Interviewer: The target is a phage baseplate plug family protein from Enterobacterales: MTSSVSRLPLTTENQEFDSSISGVTYKFRLLWRGEFWTLDMMDSSGDAIINGIPLVTGVDLLGQYAHLSLGFSLYVINSTGDDDPTDTTLGVTSNLYIVTE

The starting nanobody, numbered sequentially like the target, is: DVQLVESGGGLVQPGGSLRLSCAASGDFSRIHLMGWYRQAPGKQRELVATISNRGSTRYADSVKGRFTISRDNAKNTVYLQMNSLRPEDTAVYYCNALYLDDDDDLEAYWGQGTLVTVSS

Structure prediction before any mutation:
């Protein structure tokens, strides 16, 4: 059994973009907080779904939000190790992936 | 391709313990992250624990202090030691593996699941 996986096109700057996942449009906002990144996830109208998710490597960022029934997982994977993304590595060696069944 | 086979599920009383195994076949040198999810009847699949190829572990808050994930690279197997089991831990437990290639493309593989029932 395999899943569909896509990589979100991130840069090392604070950023906001839309992404369509299984036909549903979400807005994502990435903010550098001085030592770590946070992810905000909003619906297509800009209303918050989850705010302030820390970007942590090697865990499903949505793992404790199963009750929201979103239907996908988010992983940060660092190709060079286990370190969390920094303001020089996000979108370079540390990438954010959407995993859908 | 990677195939994952879970085992070790069963019926256990509250407060008891079980150890789940996930044996992986194929090229294990490219598996970046392995983990366990669980799905209770009528609920969405939720994360339980992950372990990286370097041994870093992460746990869901609901299982911290009770569950331990570990990896035996010689046997290409990941384990979930589940202690102090509660009825709310009843679920089908799925192993997964995330495989990262040289182009930073990720592939995800899932096992077929093993049932854990916690009931007096």
């Amino acid at each position: 059994m395999t899943s569909s996986v896509s990589r979100l096109p991130l840069t090392t700057e604070n950023q906001e973009f839309d992404s369509s996942i299984s036909g549903v449009t979400y807005k994502f906002r990435l903010l550098w907080r001085g030592e770590f990144w946070t992810l905000d996830m909003m619906d297509s109208s800009g209303d918050a779904i989850i705010n302030g998710i820390p970007l942590v490597t090697g865990v499903d960022l949505l793992g404790q939000y199963a009750h929201l029934s979103l239907g996908f997982s988010l992983y940060v994977i660092n190709s060079t190790g286990d370190d969390d993304p920094t303001d020089t590595t996000l979108g370079v060696t540390s990438n954010l992936y959407i995993v859908t069944e | 391709d990677v195939q994952l086979v879970e085992s070790g599920g069963g019926l256990v009383q509250p407060g008891g313990s079980l150890r789940l195994s996930c044996a992986a076949s194929g090229d294990f040198s490219r598996i970046h992250l392995m983990g366990w999810y669980r799905q209770a009847p009528g609920k969405q699949r939720e994360l339980v624990a992950t372990i990286s190829n370097r041994g870093s572990t992460r746990y869901a808050d609901s299982v911290k202090g009770r569950f331990t994930i570990s990896r035996d690279n010689a046997k290409n197997t990941v384990y979930l030691q589940m202690n102090s089991l509660r009825p709310e831990d009843t679920a089908v437990y799925y192993c997964n593996a995330l495989y990262l290639d040289d182009d930073d493309d990720l592939e995800a593989y899932w096992g077929q699941g093993t049932l854990v029932t916690v009931s007096s």

Designer: All structures and binding effects here are predicted, not measured.

Interviewer: Is D103E predicted to gain or lose affinity against the starting baseline?

Designer: Neither, so the baseline stays. This CDR3 residue hydrogen-bonds to target Arg7 through its backbone, which Glu does just as Asp did.

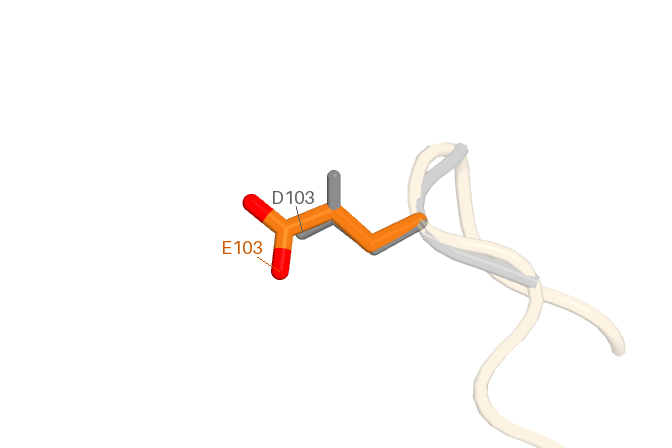
D103E, with no target residue close enough to draw; close-ups show old side chains gray, new ones orange and target residues blue. These views use one predicted model apiece and draw its polar contacts as dashes; some don't hold up in repeat predictions, and the text doesn't count them.

Interviewer: Does H32K/S56T/L98F/D104F sacrifice binding strength?

Designer: No, predicted strength improves, making this the baseline. In CDR1, Lys32 keeps the histidine's contact with target Ile77 and adds hydrogen bonds to the backbone of Asn78 and Ser79. Thr56 in CDR2 still bonds to target Asp82 and now rests against it. In CDR3, Phe98 reaches beyond target Tyr75 to Val99, while Phe104 retains backbone bonds to Arg7 and Tyr97 and covers Ser79. Fuller packing probably helps, but no single mutation can take the credit.

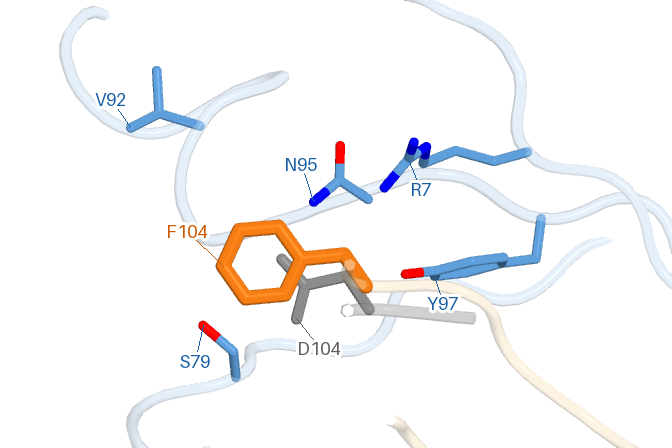
D104F beside target Arg7, Ser79 and Tyr97.

Interviewer: Is S52R a gain or a loss?

Designer: A large predicted loss. Ser52 in CDR2 simply hydrogen-bonds to target Asp82. Arginine adds contacts with Thr57 and Gly58 and a salt bridge to Asp84, but some framework contacts disappear. The new contacts don't explain the loss; perhaps the bulk shifts the binder.

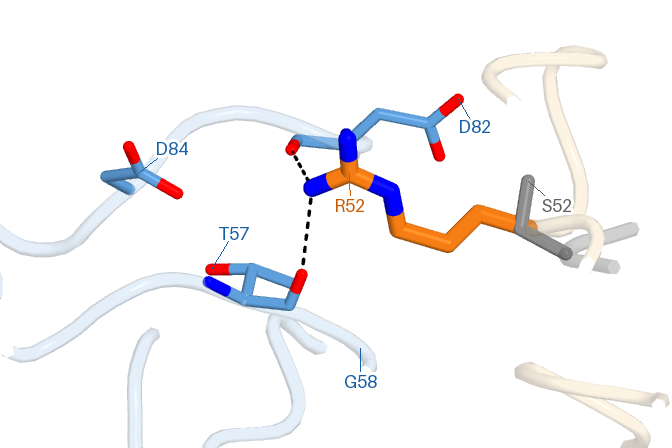
S52R with target Thr57, Gly58, Asp82 and Asp84.

Interviewer: Does R54G/A108I lose or gain affinity?

Designer: It is predicted to gain, and becomes the baseline. Gly54 gives up most of the arginine's contact with the target's Thr80 to Asp82 loop. In CDR3, Ala108 only grazed target Ser3 and Val5, whereas Ile108 sits against both and Val99. Covering those valines plausibly helps, though the mutations come together.

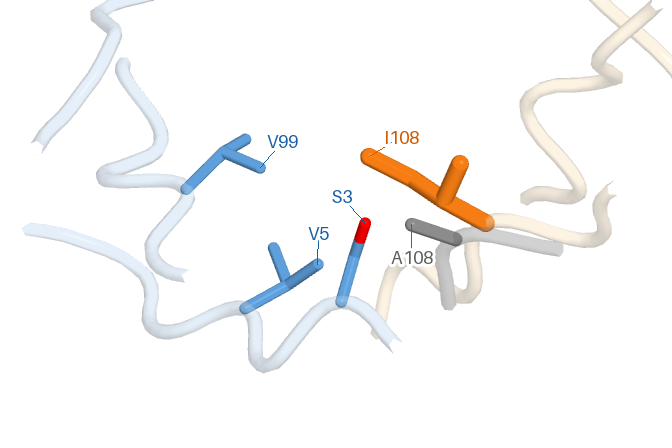
A108I with target Ser3, Val5 and Val99.

Interviewer: Is strength sacrificed with T57I?

Designer: No, modelled strength improves, and we carry it forward. Neither side chain at this CDR2 position steadily touches the target, so contacts don't explain the gain.

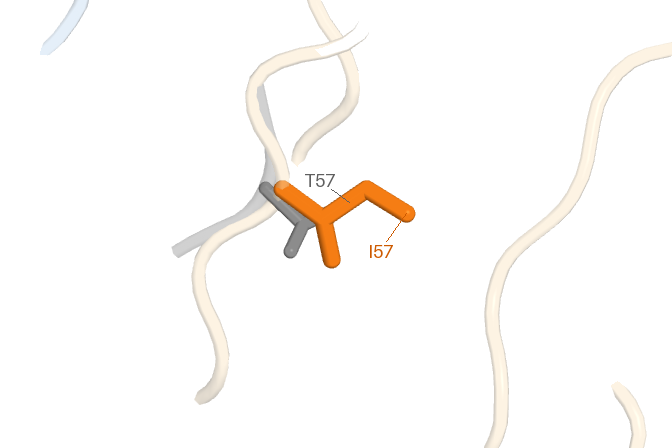
T57I, with no target residue near enough to draw.

Interviewer: Gain or loss for R58Y/F104L?

Designer: Seemingly a loss, by the prediction. Tyr58 in CDR2 drops the arginine's contact with target Val59. Leu104 keeps its backbone bonds but lacks the ring's contact with target Ser79. Either could matter.

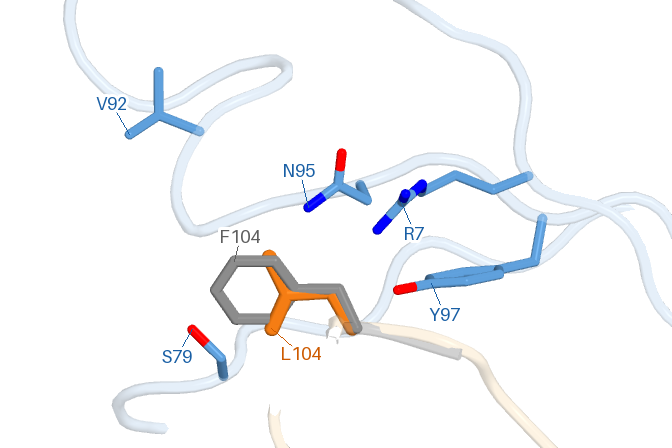
F104L near target Arg7, Ser79 and Tyr97.

Interviewer: Which way does affinity move with F98I/D103M?

Designer: Sharply down in the model. Ile98 touches target Tyr75 and Ile77, as the baseline's Phe does, and Met103 keeps the backbone bond to Arg7. Binder Ile108 slips off target Ser3, but contacts explain little. I suspect the missing aromatic ring, though it isn't isolated.

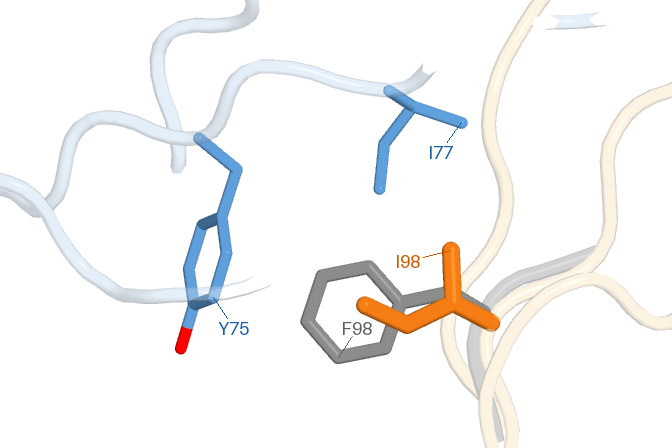
F98I beside target Tyr75 and Ile77.

Interviewer: Does S52P/G55R/R58T/L106Y give up strength?

Designer: Yes, heavily in the prediction, and no reliable bound arrangement emerges. Proline cannot make Ser52's bond to target Asp82, and tyrosine may crowd Leu106's site on target Val5, Ile77 and Tyr97. Without a trustworthy structure, those are guesses.

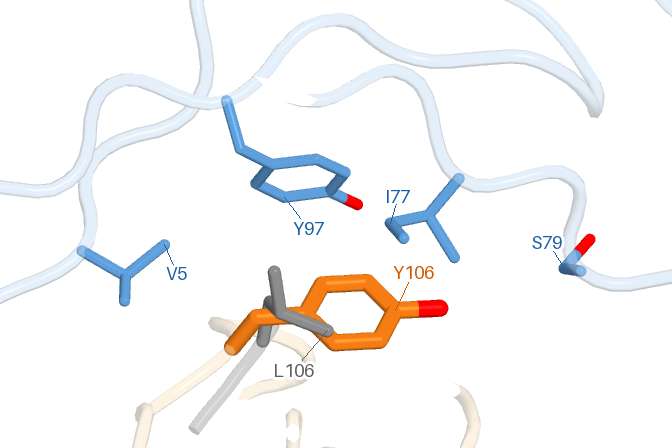
L106Y with target Val5, Ile77, Ser79 and Tyr97.

Interviewer: Would you call K32R/F98L/F104D/I108S a gain or a loss?

Designer: A large computed loss. Arg32 reproduces the lysine's contacts, but Leu98 loses target Ile77, Asp104 leaves Ser79, and Ser108 drops Val99 and only brushes Ser3 and Val5. Thinning CDR3's hydrophobic surface is the likely cost.

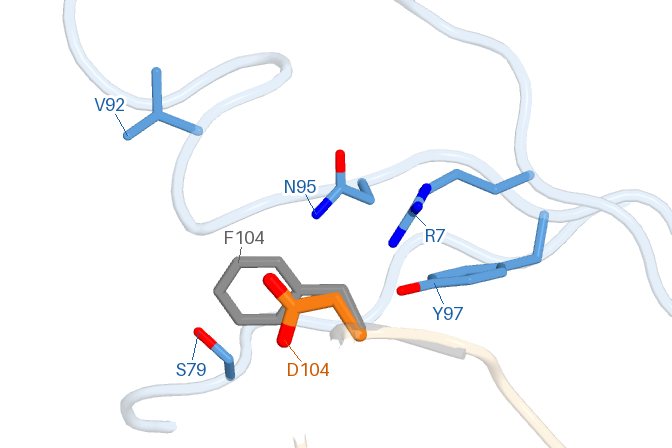
F104D near target Arg7, Ser79 and Tyr97.

Interviewer: Does R58Q/D105G gain or lose affinity?

Designer: Neither, as predicted, so the baseline stands. Gln58 keeps target Val59 and adds a bond to the backbone of Asp60, while CDR3's Asp105 had hardly touched Arg7 anyway. Binder Ser52 and Thr56 lose their bonds to target Asp82, so gains and losses may cancel.

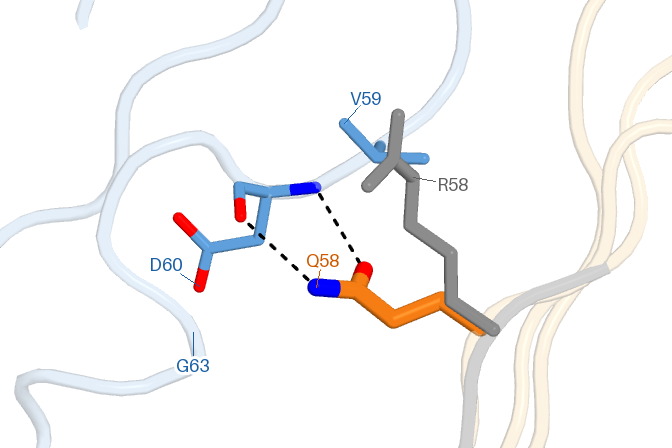
R58Q with target Val59, Asp60 and Gly63, the old binder overlaid on the new pose.

Interviewer: Does D103I cost any strength?

Designer: No, predicted strength is preserved, and we keep Asp. The backbone bond to target Arg7 survives, suggesting the side chain's charge matters little.

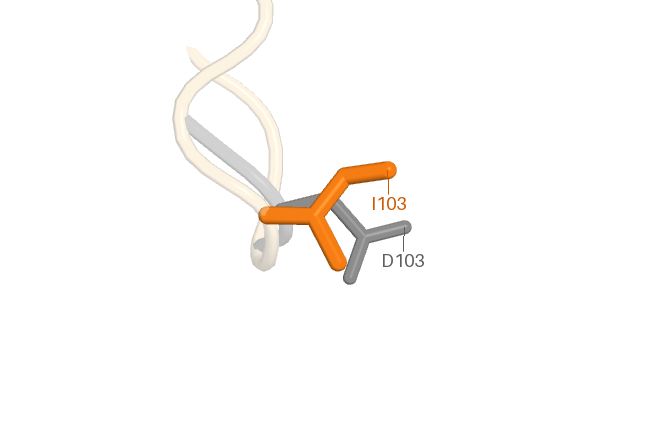
D103I, with no target residue within drawing range.

Interviewer: Is K32T/S52F/T56V/I108L a gain or a loss?

Designer: The model shows a large loss. Thr32 loses the bond to target Ser79 and scarcely reaches Ile77. Phe52 and Val56 touch target Asp82 but cannot hydrogen-bond to its carboxylate, and Leu108 retains only Val99. Both polar pairing and shape may suffer.

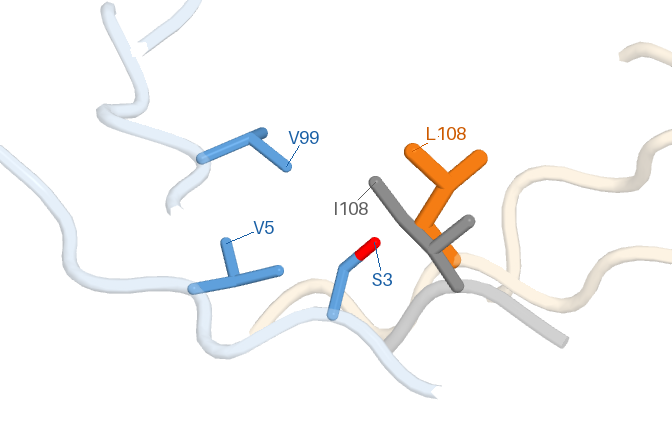
I108L with target Ser3, Val5 and Val99.

Interviewer: Does affinity rise or fall with K32N/R58I?

Designer: It is expected to stay about level, leaving the baseline unchanged. Asn32 still touches target Ile77 and bonds to the backbone of Asn78 instead of Ser79. Ile58 keeps target Val59. Neither positive charge appears essential.

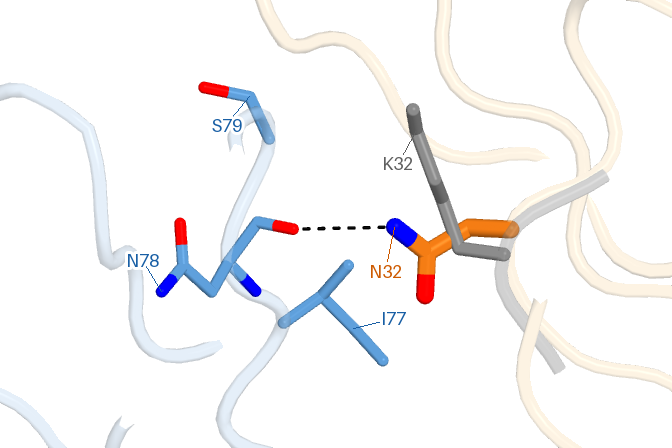
K32N beside target Ile77, Asn78 and Ser79.

Interviewer: Does I108T sacrifice strength?

Designer: Yes, a great deal of predicted strength. Threonine is branched like isoleucine but shorter and polar, and only skims target Ser3, Val5 and Val99. Binder Trp110 also loses its bond to Ser3. This lone mutation argues that the patch needs a well-fitted hydrophobic side chain.

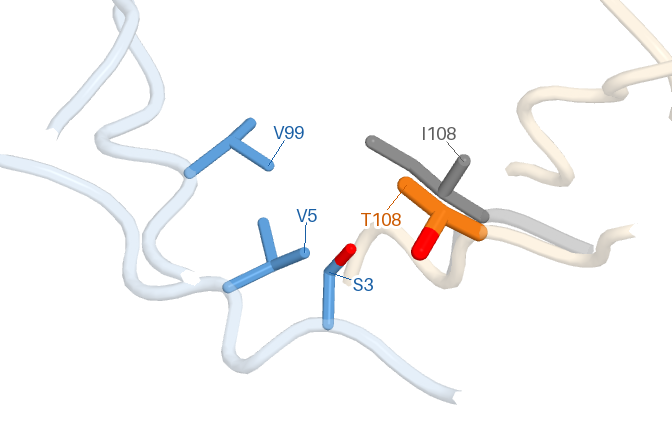
I108T with target Ser3, Val5 and Val99.

Interviewer: Gain or loss with K32N/L100R?

Designer: A predicted loss. Asn32 behaves as before, and Arg100 in CDR3 touches target Ser79 as leucine did. However, binder Asp103 and Phe104 lose their backbone bonds to target Arg7, and Phe104 leaves Ser79 for Asn95. Since Asn32 was tolerated alongside Ile58, I suspect Arg100 disturbs the loop.

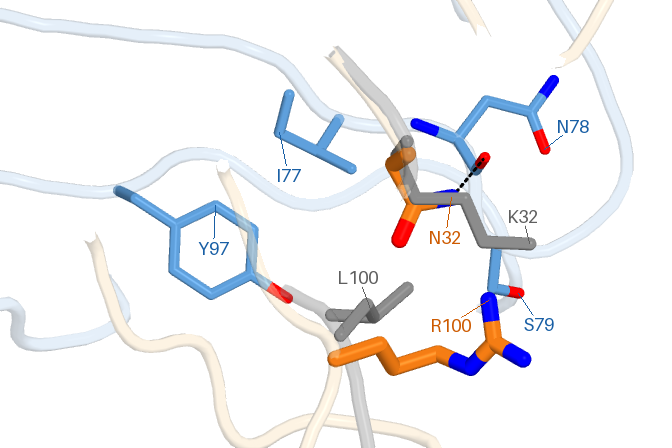
K32N/L100R with target Ile77, Asn78, Ser79 and Tyr97.

Interviewer: Does G54P/F98P/F104M/L106K gain or lose affinity?

Designer: It is predicted to lose heavily, with no dependable placement on the target. Prolines constrain the backbone, both CDR3 phenylalanines go, and a charge replaces the leucine that lay on target Val5, Ile77 and Tyr97. Any could be responsible.

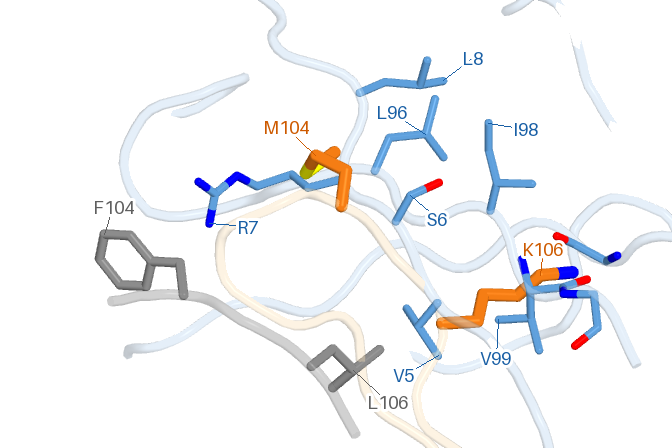
L106K/F104M overlaid on the earlier design's pose, with target residues including Val5, Arg7 and Val99.

Interviewer: Is strength sacrificed by S52H/G55R/R58V/L106F?

Designer: Yes, severely in the model. His52 keeps a bond to target Asp82 and gains neighbours, Arg55 leans on Asp82, and Val58 holds target Val59. But Phe106 loses target Val5, and hydrogen bonds from binder Thr56, Asp103 and Trp110 vanish. The larger side chains may unseat the binder.

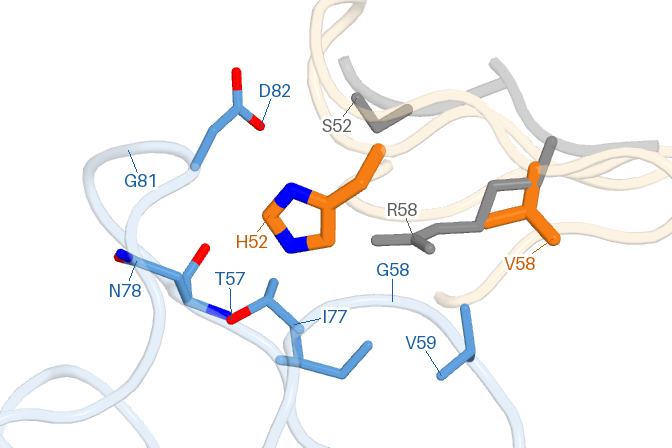
S52H/R58V with target Thr57, Gly58, Val59, Ile77, Asn78 and Asp82.

Interviewer: Is L33F/L106Q a gain or a loss?

Designer: A large predicted loss, with no convincing complex. Phenylalanine may be too big where CDR1's Leu33 meets target Gly58, and glutamine may be too polar for Leu106's site. I can't separate them.

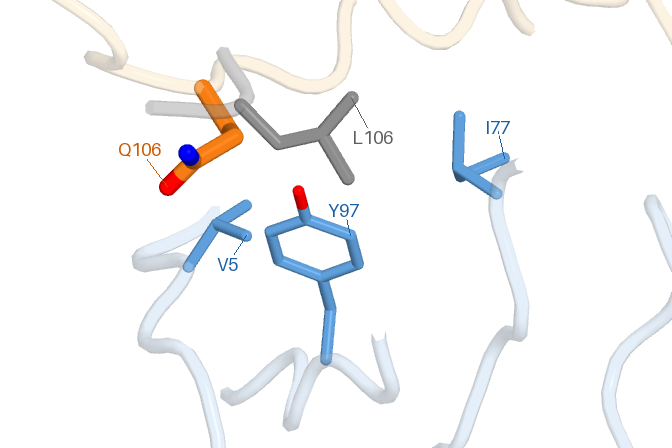
L106Q with target Val5, Ile77 and Tyr97.

Interviewer: Which design comes out best overall?

Designer: The one carrying H32K/R54G/S56T/T57I/L98F/D104F/A108I, with a confidently modelled interface and predicted binding far better than the start's: DVQLVESGGGLVQPGGSLRLSCAASGDFSRIKLMGWYRQAPGKQRELVATISNGGTIRYADSVKGRFTISRDNAKNTVYLQMNSLRPEDTAVYYCNAFYLDDDFDLEIYWGQGTLVTVSS

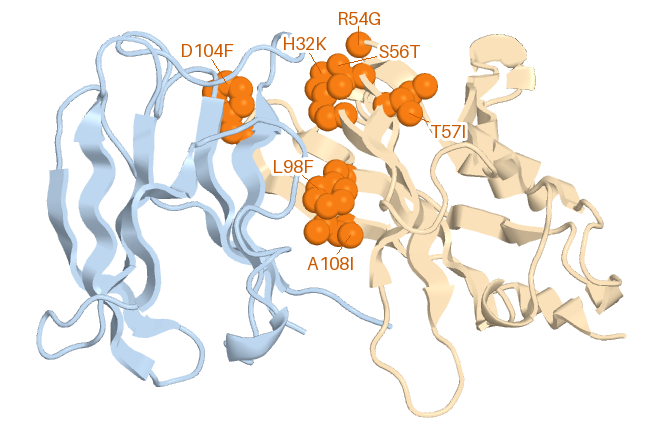
The final complex, target pale blue and binder pale orange, with side chains that differ from the start as orange spheres.

Interviewer: What does this target want from a binder?

Designer: The predictions favor hydrophobic CDR3 side chains across its strands: Ile108 on target Ser3, Val5 and Val99, Leu106 on Val5, Ile77 and Tyr97, and Phe98 on Tyr75 and Ile77. Binder Leu100 and Phe104 cover target Ser79, while the CDR3 backbone bonds to Arg7 and Tyr97. The evidence is clearest for Ile108; the others rest on combined mutations.

Around that core, they favor a hydrogen-bond donor at binder position 32 for the target backbone at Asn78 or Ser79, and small hydroxyl side chains at 52 and 56 facing Asp82. In the framework, Arg45 pairs with target Glu101 and Trp110 bonds to Ser3. Binder Ile57 is favored without an evident contact, and positions 58 and 103 accept several substitutes. The predictions argue against bulk at 52, polar replacements at 108, probably arginine at 100, and replacing Leu106, since every mutant that does so fares far worse.